A nanobody against a Streptomyces CdiI C-terminal domain-containing protein

The target was a CdiI C-terminal domain-containing protein from Streptomyces, or possibly one domain of it.

Target sequence: MGDFAETFRTDLTFWGPGQYERSWARALLRLEEADVTTSCLVSSITDPKTANFVFCLTLYRVRDDIFVQNSLILLGELDDDFDPENPWLSIGSREVADEDGNRISEWCTDITAVREFCAMLRWG

Starting nanobody (VHH): QLQLVESGGGLVQAGGSLRLSCTASGSYEVIGWFRQGPGKEREFVAYIRKSKGRTYYADSVKGRFTISRDNAKNTLYLQMNSLKSEDTAVYYCAAYTRRIPYQLVWGKGTRVTVSS

In silico complex, binder last:
């Protein structure tokens, strides 16, 4: 289900809705590039200087399958400053279990569904 | 599911100390403190990772506040020393787990007032 209404419990004090949507469109378009297997959708961001993390959904492409996970980017742990224009530079490889062996929540969609979602964003 | 209950807030004079507690009723990966002062936006204070205990602090509290956990009680602490009037805020416990696809799970907050 994860529709716009549920996603839009996001913080709007730093980015407005249009900034989120433009970022999502760019993030999803990346998955069409030949060697790109990861991307991320920023779901909530505040001023990086006052909030030290960013919420996102990380996307992992395996052929036509897209695996999706909830993620937290801890800005204080990054080697470089967080780049809101290229958030995918701050995510790592797909993991299926955490350090305690618990299964990470994940669902699967596909590149066709991603393309349909991108089309919807462009009509905004 | 995961619930967070804060306690330990109160009135304290500038230069004084307080210790906040947050008891968690479930599993998480990262837990920490935020605060919201009068007329201000909610801001990050500190977090601690459950695994290995790595900590991180906002610049405004570094050196004065110490975050820690008691694993047996599933309880998070914030030791606040050298309190200033600008530390006056409602302090919120918040936790993160990758079992939830969205934002932090929040407690209801505990009020800290630092008087001059």
């Amino acid at each position: 289900m994860g529709d716009f209404a549920e996603t839009f419990r996001t913080d709007l004090t730093f980015w407005g809705p249009g900034q989120y949507e433009r970022s999502w469109a760019r993030a999803l378009l990346r998955l069409e590039e030949a060697d790109v297997t990861t991307s991320c959708l920023v779901s909530s961001i505040t001023d990086p200087k006052t909030a030290n993390f960013v919420f996102c959904l990380t996307l992992y492409r395996v052929r036509d399958d897209i695996f999706v996970q909830n993620s937290l980017i801890l800005l204080g742990e990054l080697d470089d400053d967080f780049d809101p224009e290229n958030p995918w530079l701050s995510i790592g490889s797909r993991e299926v279990a955490d350090e305690d062996g618990n299964r990470i929540s994940e669902w699967c969609t596909d590149i066709t569904a991603v393309r349909e979602f991108c089309a919807m964003l462009r009509w905004g | 599911q995961l619930q967070l209950v804060e306690s330990g807030g109160g009135l304290v004079q500038a230069g004084g100390s307080l210790r906040l507690s947050c008891t968690a009723s479930g599993s998480y990966e990262v837990i920490g403190w935020f605060r919201q002062g009068p007329g201000k936006e909610r801001e990050f204070v500190a977090y601690i990772r459950k695994s290995k205990g790595r900590t991180y602090y906002a610049d405004s509290v570094k050196g004065r506040f110490t975050i820690s956990r008691d694993n047996a009680k599933n309880t998070l602490y914030l030791q606040m020393n050298s309190l200033k009037s600008e530390d006056t805020a409602v302090y919120y416990c918040a936790a993160y787990t990758r079992r939830i696809p969205y934002q932090l799970v929040w407690g209801k907050g505990t009020r800290v007032t630092v008087s001059s």

The site on the target combined hydrophobic strand residues (F53, F55, L72, L74), polar neighbours (N52, N70, S71), a helical E77 and an acid-rich loop spanning E95 to S105. The binder faced it with framework residues and its three variable loops, CDR1 to CDR3. Numbering is sequential along each chain, and all substitutions were made in the binder. Every structure and every verdict on binding came from computation, not measurement. Each trial was compared with the parent sequence, the best design up to that point, which was replaced only when a variant ranked higher.

1. The first trial, R54Q/R98I, removed two positive charges. In CDR2, R54 had rested against target E77. In CDR3, R98 had formed a salt bridge to target E95, lain against I104 and paired its backbone with that of S105. Predicted binding was far weaker, and the variant could not be placed reliably. Losing cations beside an acidic surface was a plausible cause, though the two effects could not be separated.

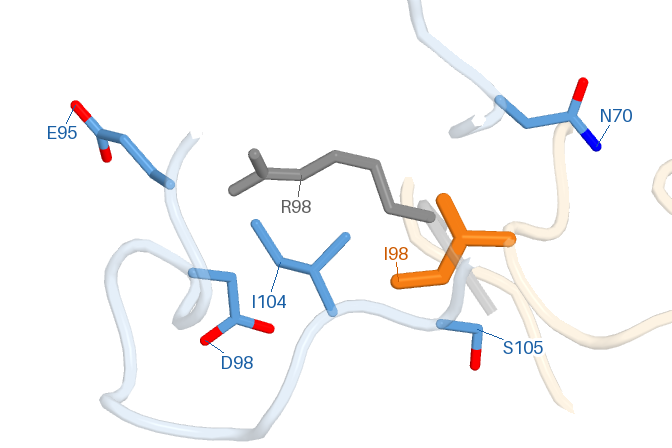
R98I is shown near target N70, E95, D98, I104 and S105, with the old side chain gray, the new one orange and target residues blue. Each close-up shows one of several predicted models, with close polar atoms joined by dashes; the description keeps to bonds found in a majority of the models.

2. S51H replaced a CDR2 serine that had hydrogen-bonded to target E99. The variant ranked higher and became the parent sequence. Histidine lay against target E99 and hydrogen-bonded to target D100, while binder E29 came into contact with target D98. The ring probably suited this acidic loop because it offered more surface while still able to donate a hydrogen bond.

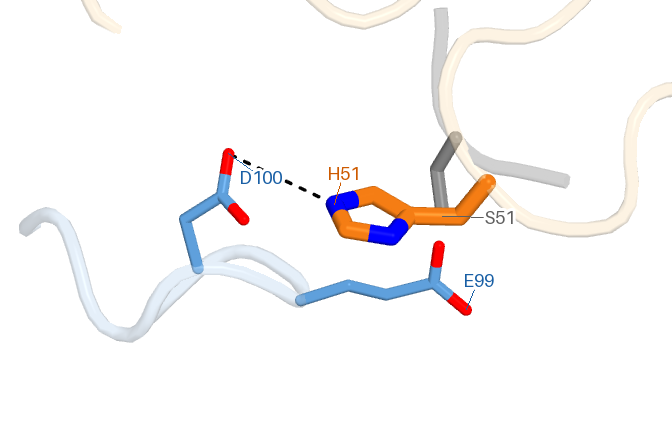
S51H is shown beside target E99 and D100.

3. R98A/R99L exchanged adjacent CDR3 arginines for nonpolar residues. R98 had engaged target E95, I104 and S105, and R99 had touched target N102. The pair was predicted to diminish binding. The binder adopted a different pose, in which neither new residue kept a steady contact. One or both arginines therefore seemed to help hold CDR3 against the target loop.

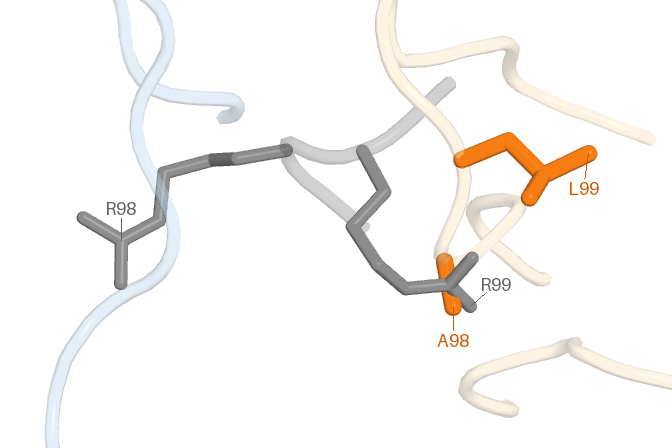
R98A/R99L is shown with the old binder laid onto the new pose and no target residue close enough to draw.

4. E29R/Y96W reversed a charge in CDR1 and enlarged a ring in CDR3. E29 had sat against the like-charged target D98. Y96 had contacted target S71 and L72 and hydrogen-bonded to the backbone of N70 and L72. The design ranked far lower, and no dependable pose emerged. Tryptophan is bulkier and lacks tyrosine's hydroxyl, so it may have fitted the strand poorly, but the charge reversal could also have been responsible.

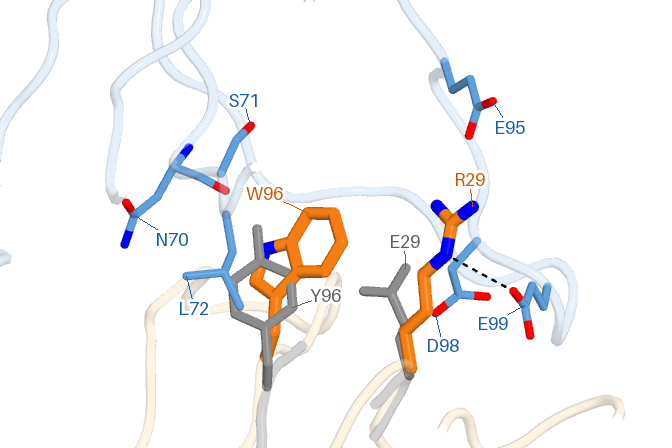
E29R/Y96W is shown with target N70, S71, L72, E95, D98 and E99.

5. R99Y put an aromatic ring where the CDR3 arginine had met target N102. Predicted binding was weaker. The tyrosine found no lasting partner, and new contacts elsewhere, from binder Y96 to the backbone of target S71 and from binder L104 to target F53, did not compensate. A flexible cation probably suited the acidic loop better, consistent with trial 3.

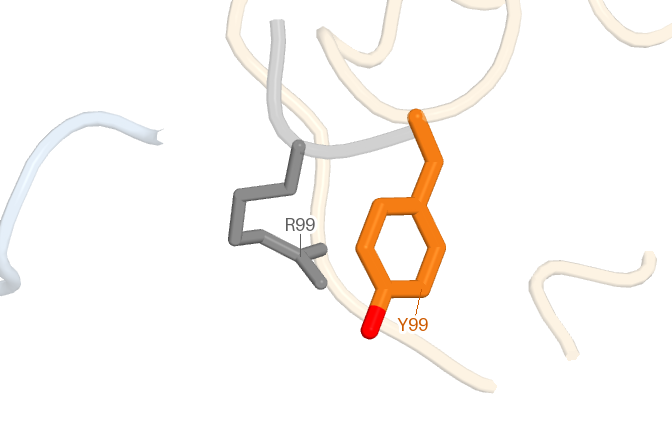
R99Y is shown with the old binder overlaid on the new pose and no target residue within drawing range.

6. H51S/Y102F restored the CDR2 serine and removed a hydroxyl from CDR3. H51 had engaged target E99 and D100, and Y102 had touched target T7 and N70. This combination ranked lower. Serine only grazed target E99, while phenylalanine settled against target F8 and L57. Undoing trial 2 was the simplest explanation, which left the effect of Y102F itself uncertain.

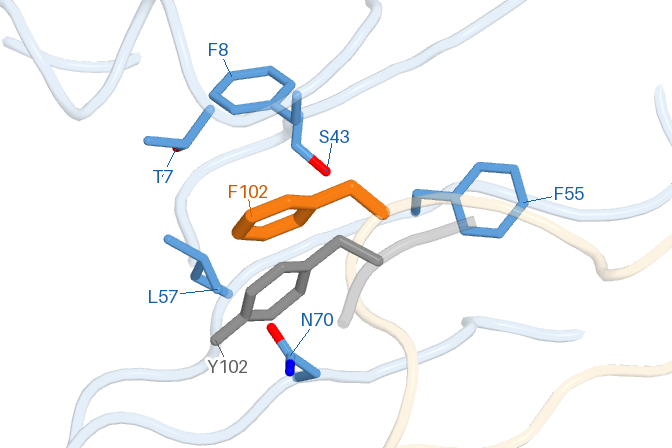
Y102F is shown with target T7, F8, S43, F55, L57 and N70, with the old binder laid onto the new pose.

7. S27R placed a long cation in CDR1, where serine had hydrogen-bonded to target D100. The substitution was predicted to diminish binding. Arginine formed no salt bridge and merely brushed target N102. Binder R54 gained a salt bridge to target E77, but R98 lost its bridge to target E95, and Y96 lost its bond to the backbone of target L72. A complementary charge was apparently of little use without suitable geometry.

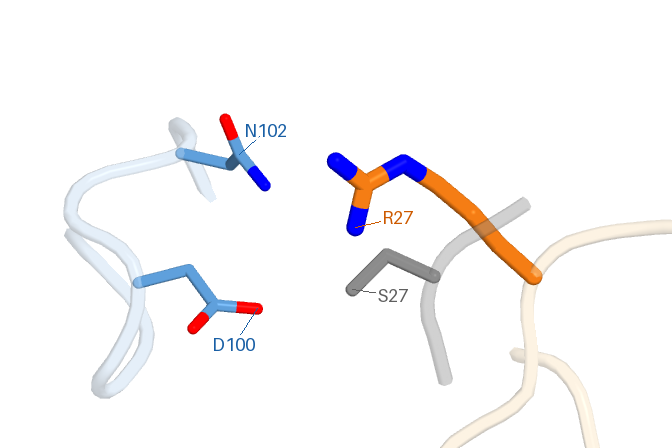
S27R is shown near target D100 and N102.

8. Y47H/L104F altered the framework just before CDR2 and the far end of CDR3. Y47 had touched target L74 and hydrogen-bonded to E77, while L104 had contacted only target F55. Predicted binding was stronger, and both substitutions entered the parent sequence. In a shifted pose, H47 hydrogen-bonded to target N52 and E77, and F104 spread across target F53, F55 and L72. Either the polar pairing or the wider hydrophobic cover could have outweighed the hydrogen bonds lost by binder S27 and Y96.

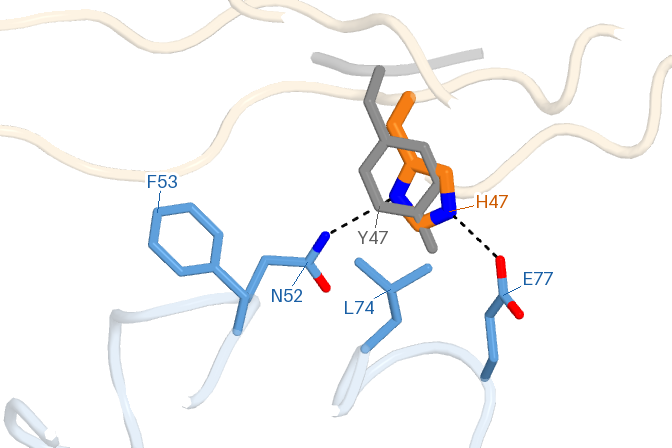
Y47H is shown among target N52, F53, L74 and E77.

9. H47Y/Y96H returned tyrosine to the framework and put histidine in CDR3. H47 had bonded to target N52 and E77, and Y96 had covered target L72 and L74. The variant ranked lower. The pose moved again, leaving Y47 on target L74 without those hydrogen bonds and H96 on target L72 alone. Both losses were plausible contributors, so the value of H47 remained unisolated.

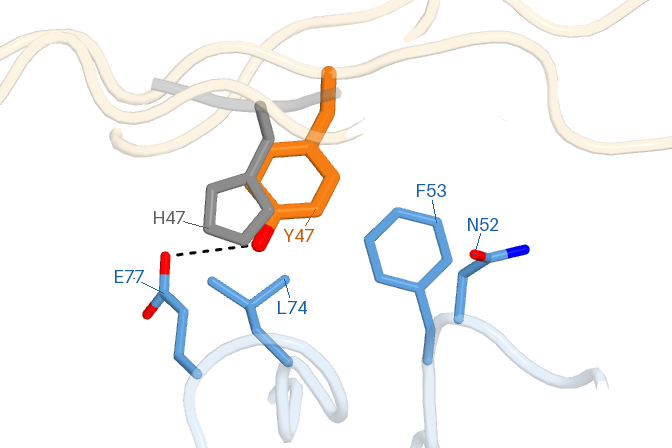
H47Y is shown with target N52, F53, L74 and E77.

10. I100D introduced an acid at a CDR3 position that had leaned on target S105. Predicted binding was essentially unchanged, and the parent sequence kept isoleucine. Aspartate preserved that contact and added both a salt bridge and a backbone hydrogen bond to target R103. These gains did not explain the level result, although the cost of stripping water from a carboxylate may have cancelled them.

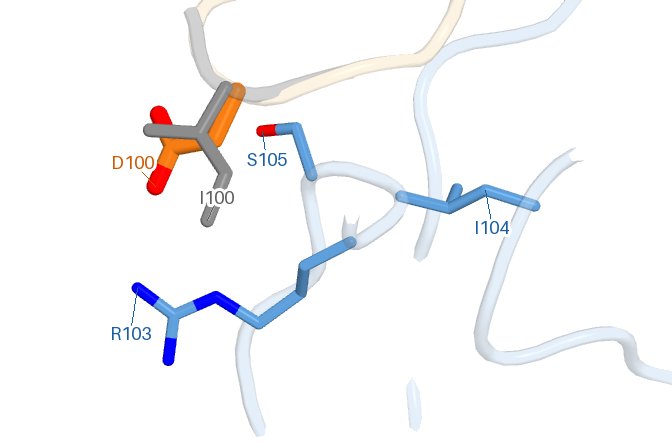
I100D is shown beside target R103, I104 and S105.

11. Q103E added a negative charge at a CDR3 residue that had made no consistent contact with the target. It was predicted to diminish binding. Glutamate only skimmed target F55. Binder Y96 and Y102 gained contacts, but F34 parted from target N52 and Y56 from target E77. An unpaired acid may have been unwelcome near a hydrophobic patch on an acidic protein.

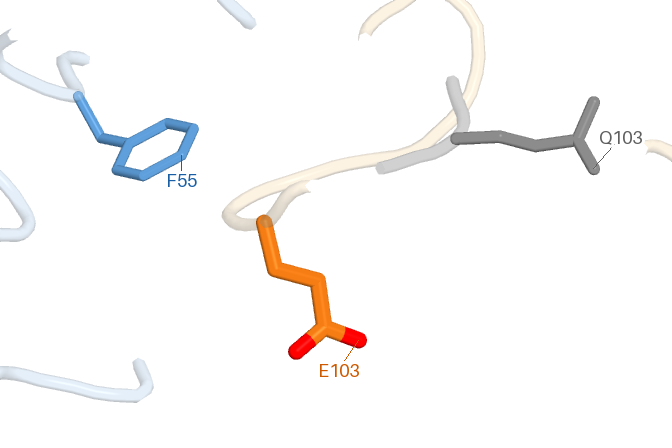
Q103E is shown near target F55, with the old binder superimposed on the new pose.

12. Y102V/F104Y removed one CDR3 ring and added a hydroxyl to another. Y102 had touched target N70, and F104 had covered target F53, F55 and L72. The design fell far below the parent sequence in rank. Valine still reached target N70, but Y104 lost target L72. A hydroxyl on this nonpolar patch, the smaller side chain at binder position 102, or both may have been costly, though the modest contact changes hardly explained so large a drop.

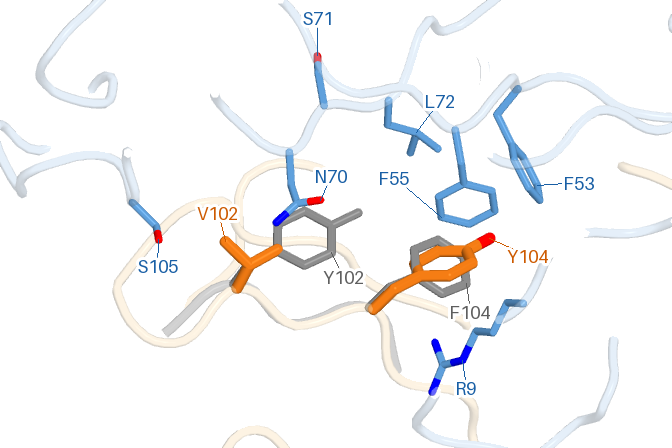
Y102V/F104Y is shown with target R9, F53, F55, N70, S71, L72 and S105.

13. R49H/I100M changed the CDR2 arginine that had formed a salt bridge with target E77, together with the isoleucine beside target S105. Predicted binding was much weaker. H49 made only glancing contact with target E77 and E99, whereas M100 stayed on target S105 and added a hydrogen bond through its backbone. The broken salt bridge was the likelier cause, although it was not tested alone.

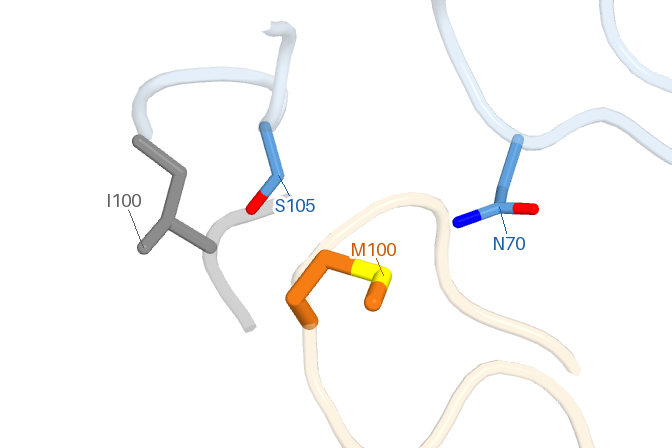
I100M is shown with target N70 and S105, with the old binder laid onto the new pose.

14. I100D/Y102F combined two CDR3 substitutions tried earlier. I100 had rested on target S105 and Y102 on target N70. Together they were predicted to boost binding, and the variant became the parent sequence. Binder D100 stayed against target S105, while F102 reached target F55, N70, S71 and L72. Since I100D alone had been neutral, the gain pointed to Y102F, at least alongside the aspartate. Without its hydroxyl, the ring probably settled more easily onto the strands. In trial 6, with a different background, it had met other target residues.

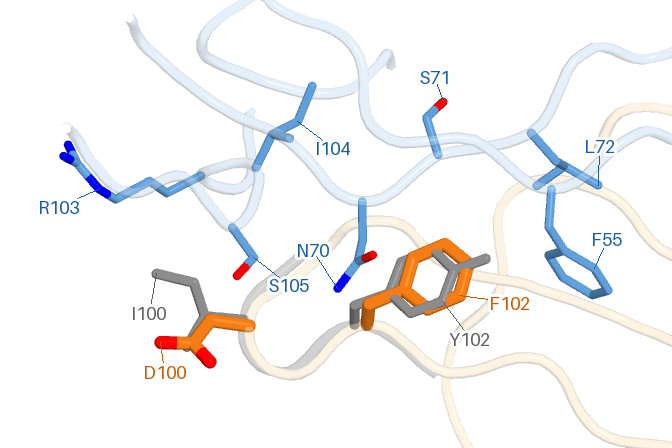
I100D/Y102F is shown with target F55, N70, S71, L72, R103, I104 and S105.

15. Y96I/R98H replaced the CDR3 tyrosine lying over target L72 and L74 and the arginine engaging target E95, I104 and S105. The variant ranked far lower, and its position on the target was too uncertain to assign contacts. Isoleucine lacks the broad ring, and histidine is shorter than arginine and mostly neutral, so the hold on both strand and loop may have suffered.

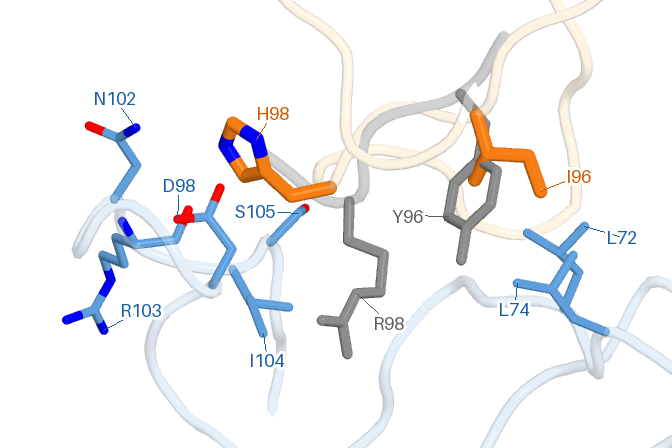
Y96I/R98H is shown laid onto the earlier design's pose, with target L72, L74, D98, N102, R103, I104 and S105.

16. R49K/F102L kept a cation at one position and a hydrophobic residue at the other. R49 had paired with target E77, and F102 had spanned target F55, N70, S71 and L72. Predicted binding weakened sharply. Lysine touched target E77 without a salt bridge, and leucine retained only target N70. Shape apparently mattered beyond chemical class, whether that of arginine's forked tip, phenylalanine's flat ring or both.

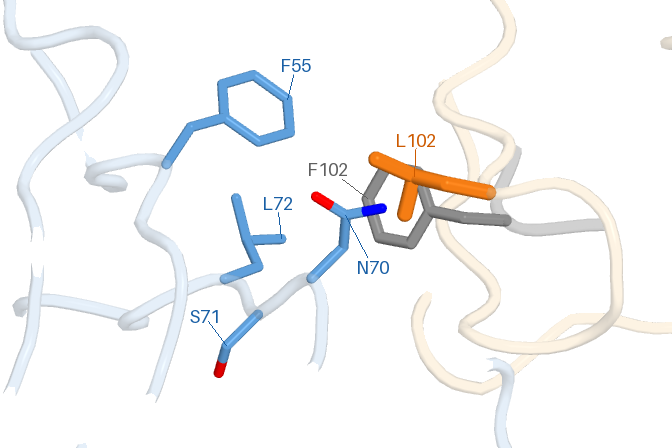
F102L is shown against target F55, N70, S71 and L72.

17. E29Y replaced the CDR1 glutamate that had lain against the like-charged target D98. It was predicted to diminish binding greatly. Tyrosine met target L74 instead and the pose shifted, costing the binder framework its F34 contact with target N52 and the hydrogen bonds from F44 to target T50 and from H47 to target E77. The bulky ring probably displaced the binder enough to outweigh any relief of repulsion.

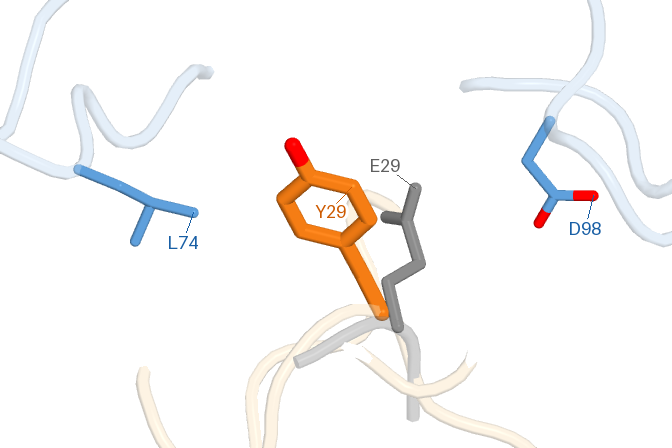
E29Y is shown with target L74 and D98.

The best design came from trial 14 and carried Y47H/S51H/I100D/Y102F/L104F. It ranked far higher than the starting nanobody, and its interface was predicted with moderate confidence.

Final sequence: QLQLVESGGGLVQAGGSLRLSCTASGSYEVIGWFRQGPGKEREFVAHIRKHKGRTYYADSVKGRFTISRDNAKNTLYLQMNSLKSEDTAVYYCAAYTRRDPFQFVWGKGTRVTVSS

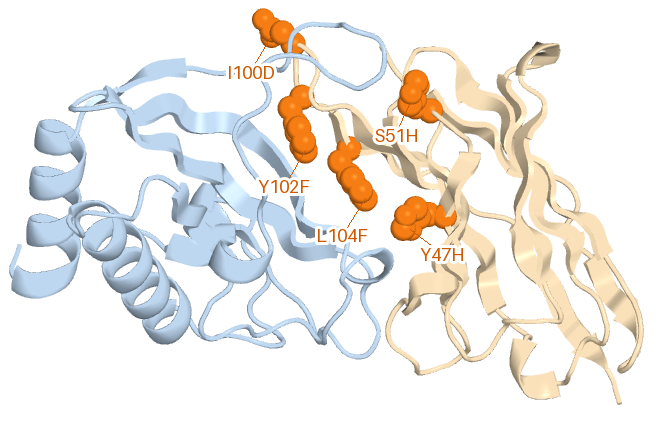
The final complex is shown with the target pale blue, the binder pale orange and the side chains that differ from the start as orange spheres.

The predictions favored a binder with aromatic rings over the target's hydrophobic strands and polar partners around them. Binder Y96, F102 and F104 together covered target F53, F55, L72 and L74. Arginines at binder positions 49 and 98 paired with target E77 and E95, supported by R99 beside target N102 and the unvaried K50 beside target D100. Histidine was favored over serine at binder position 51, and H47, introduced together with F104, offered hydrogen bonds to target N52 and E77. Binder position 100 accepted either isoleucine or aspartate.

The predictions disfavored bulky replacements at binder positions 27 and 29, an acid at 103, and every variant that gave up an interface arginine or the ring at 96 or 102, although much of that evidence came from paired substitutions. They also favored leaving binder E29 in place, despite its like-charged neighbour on the target.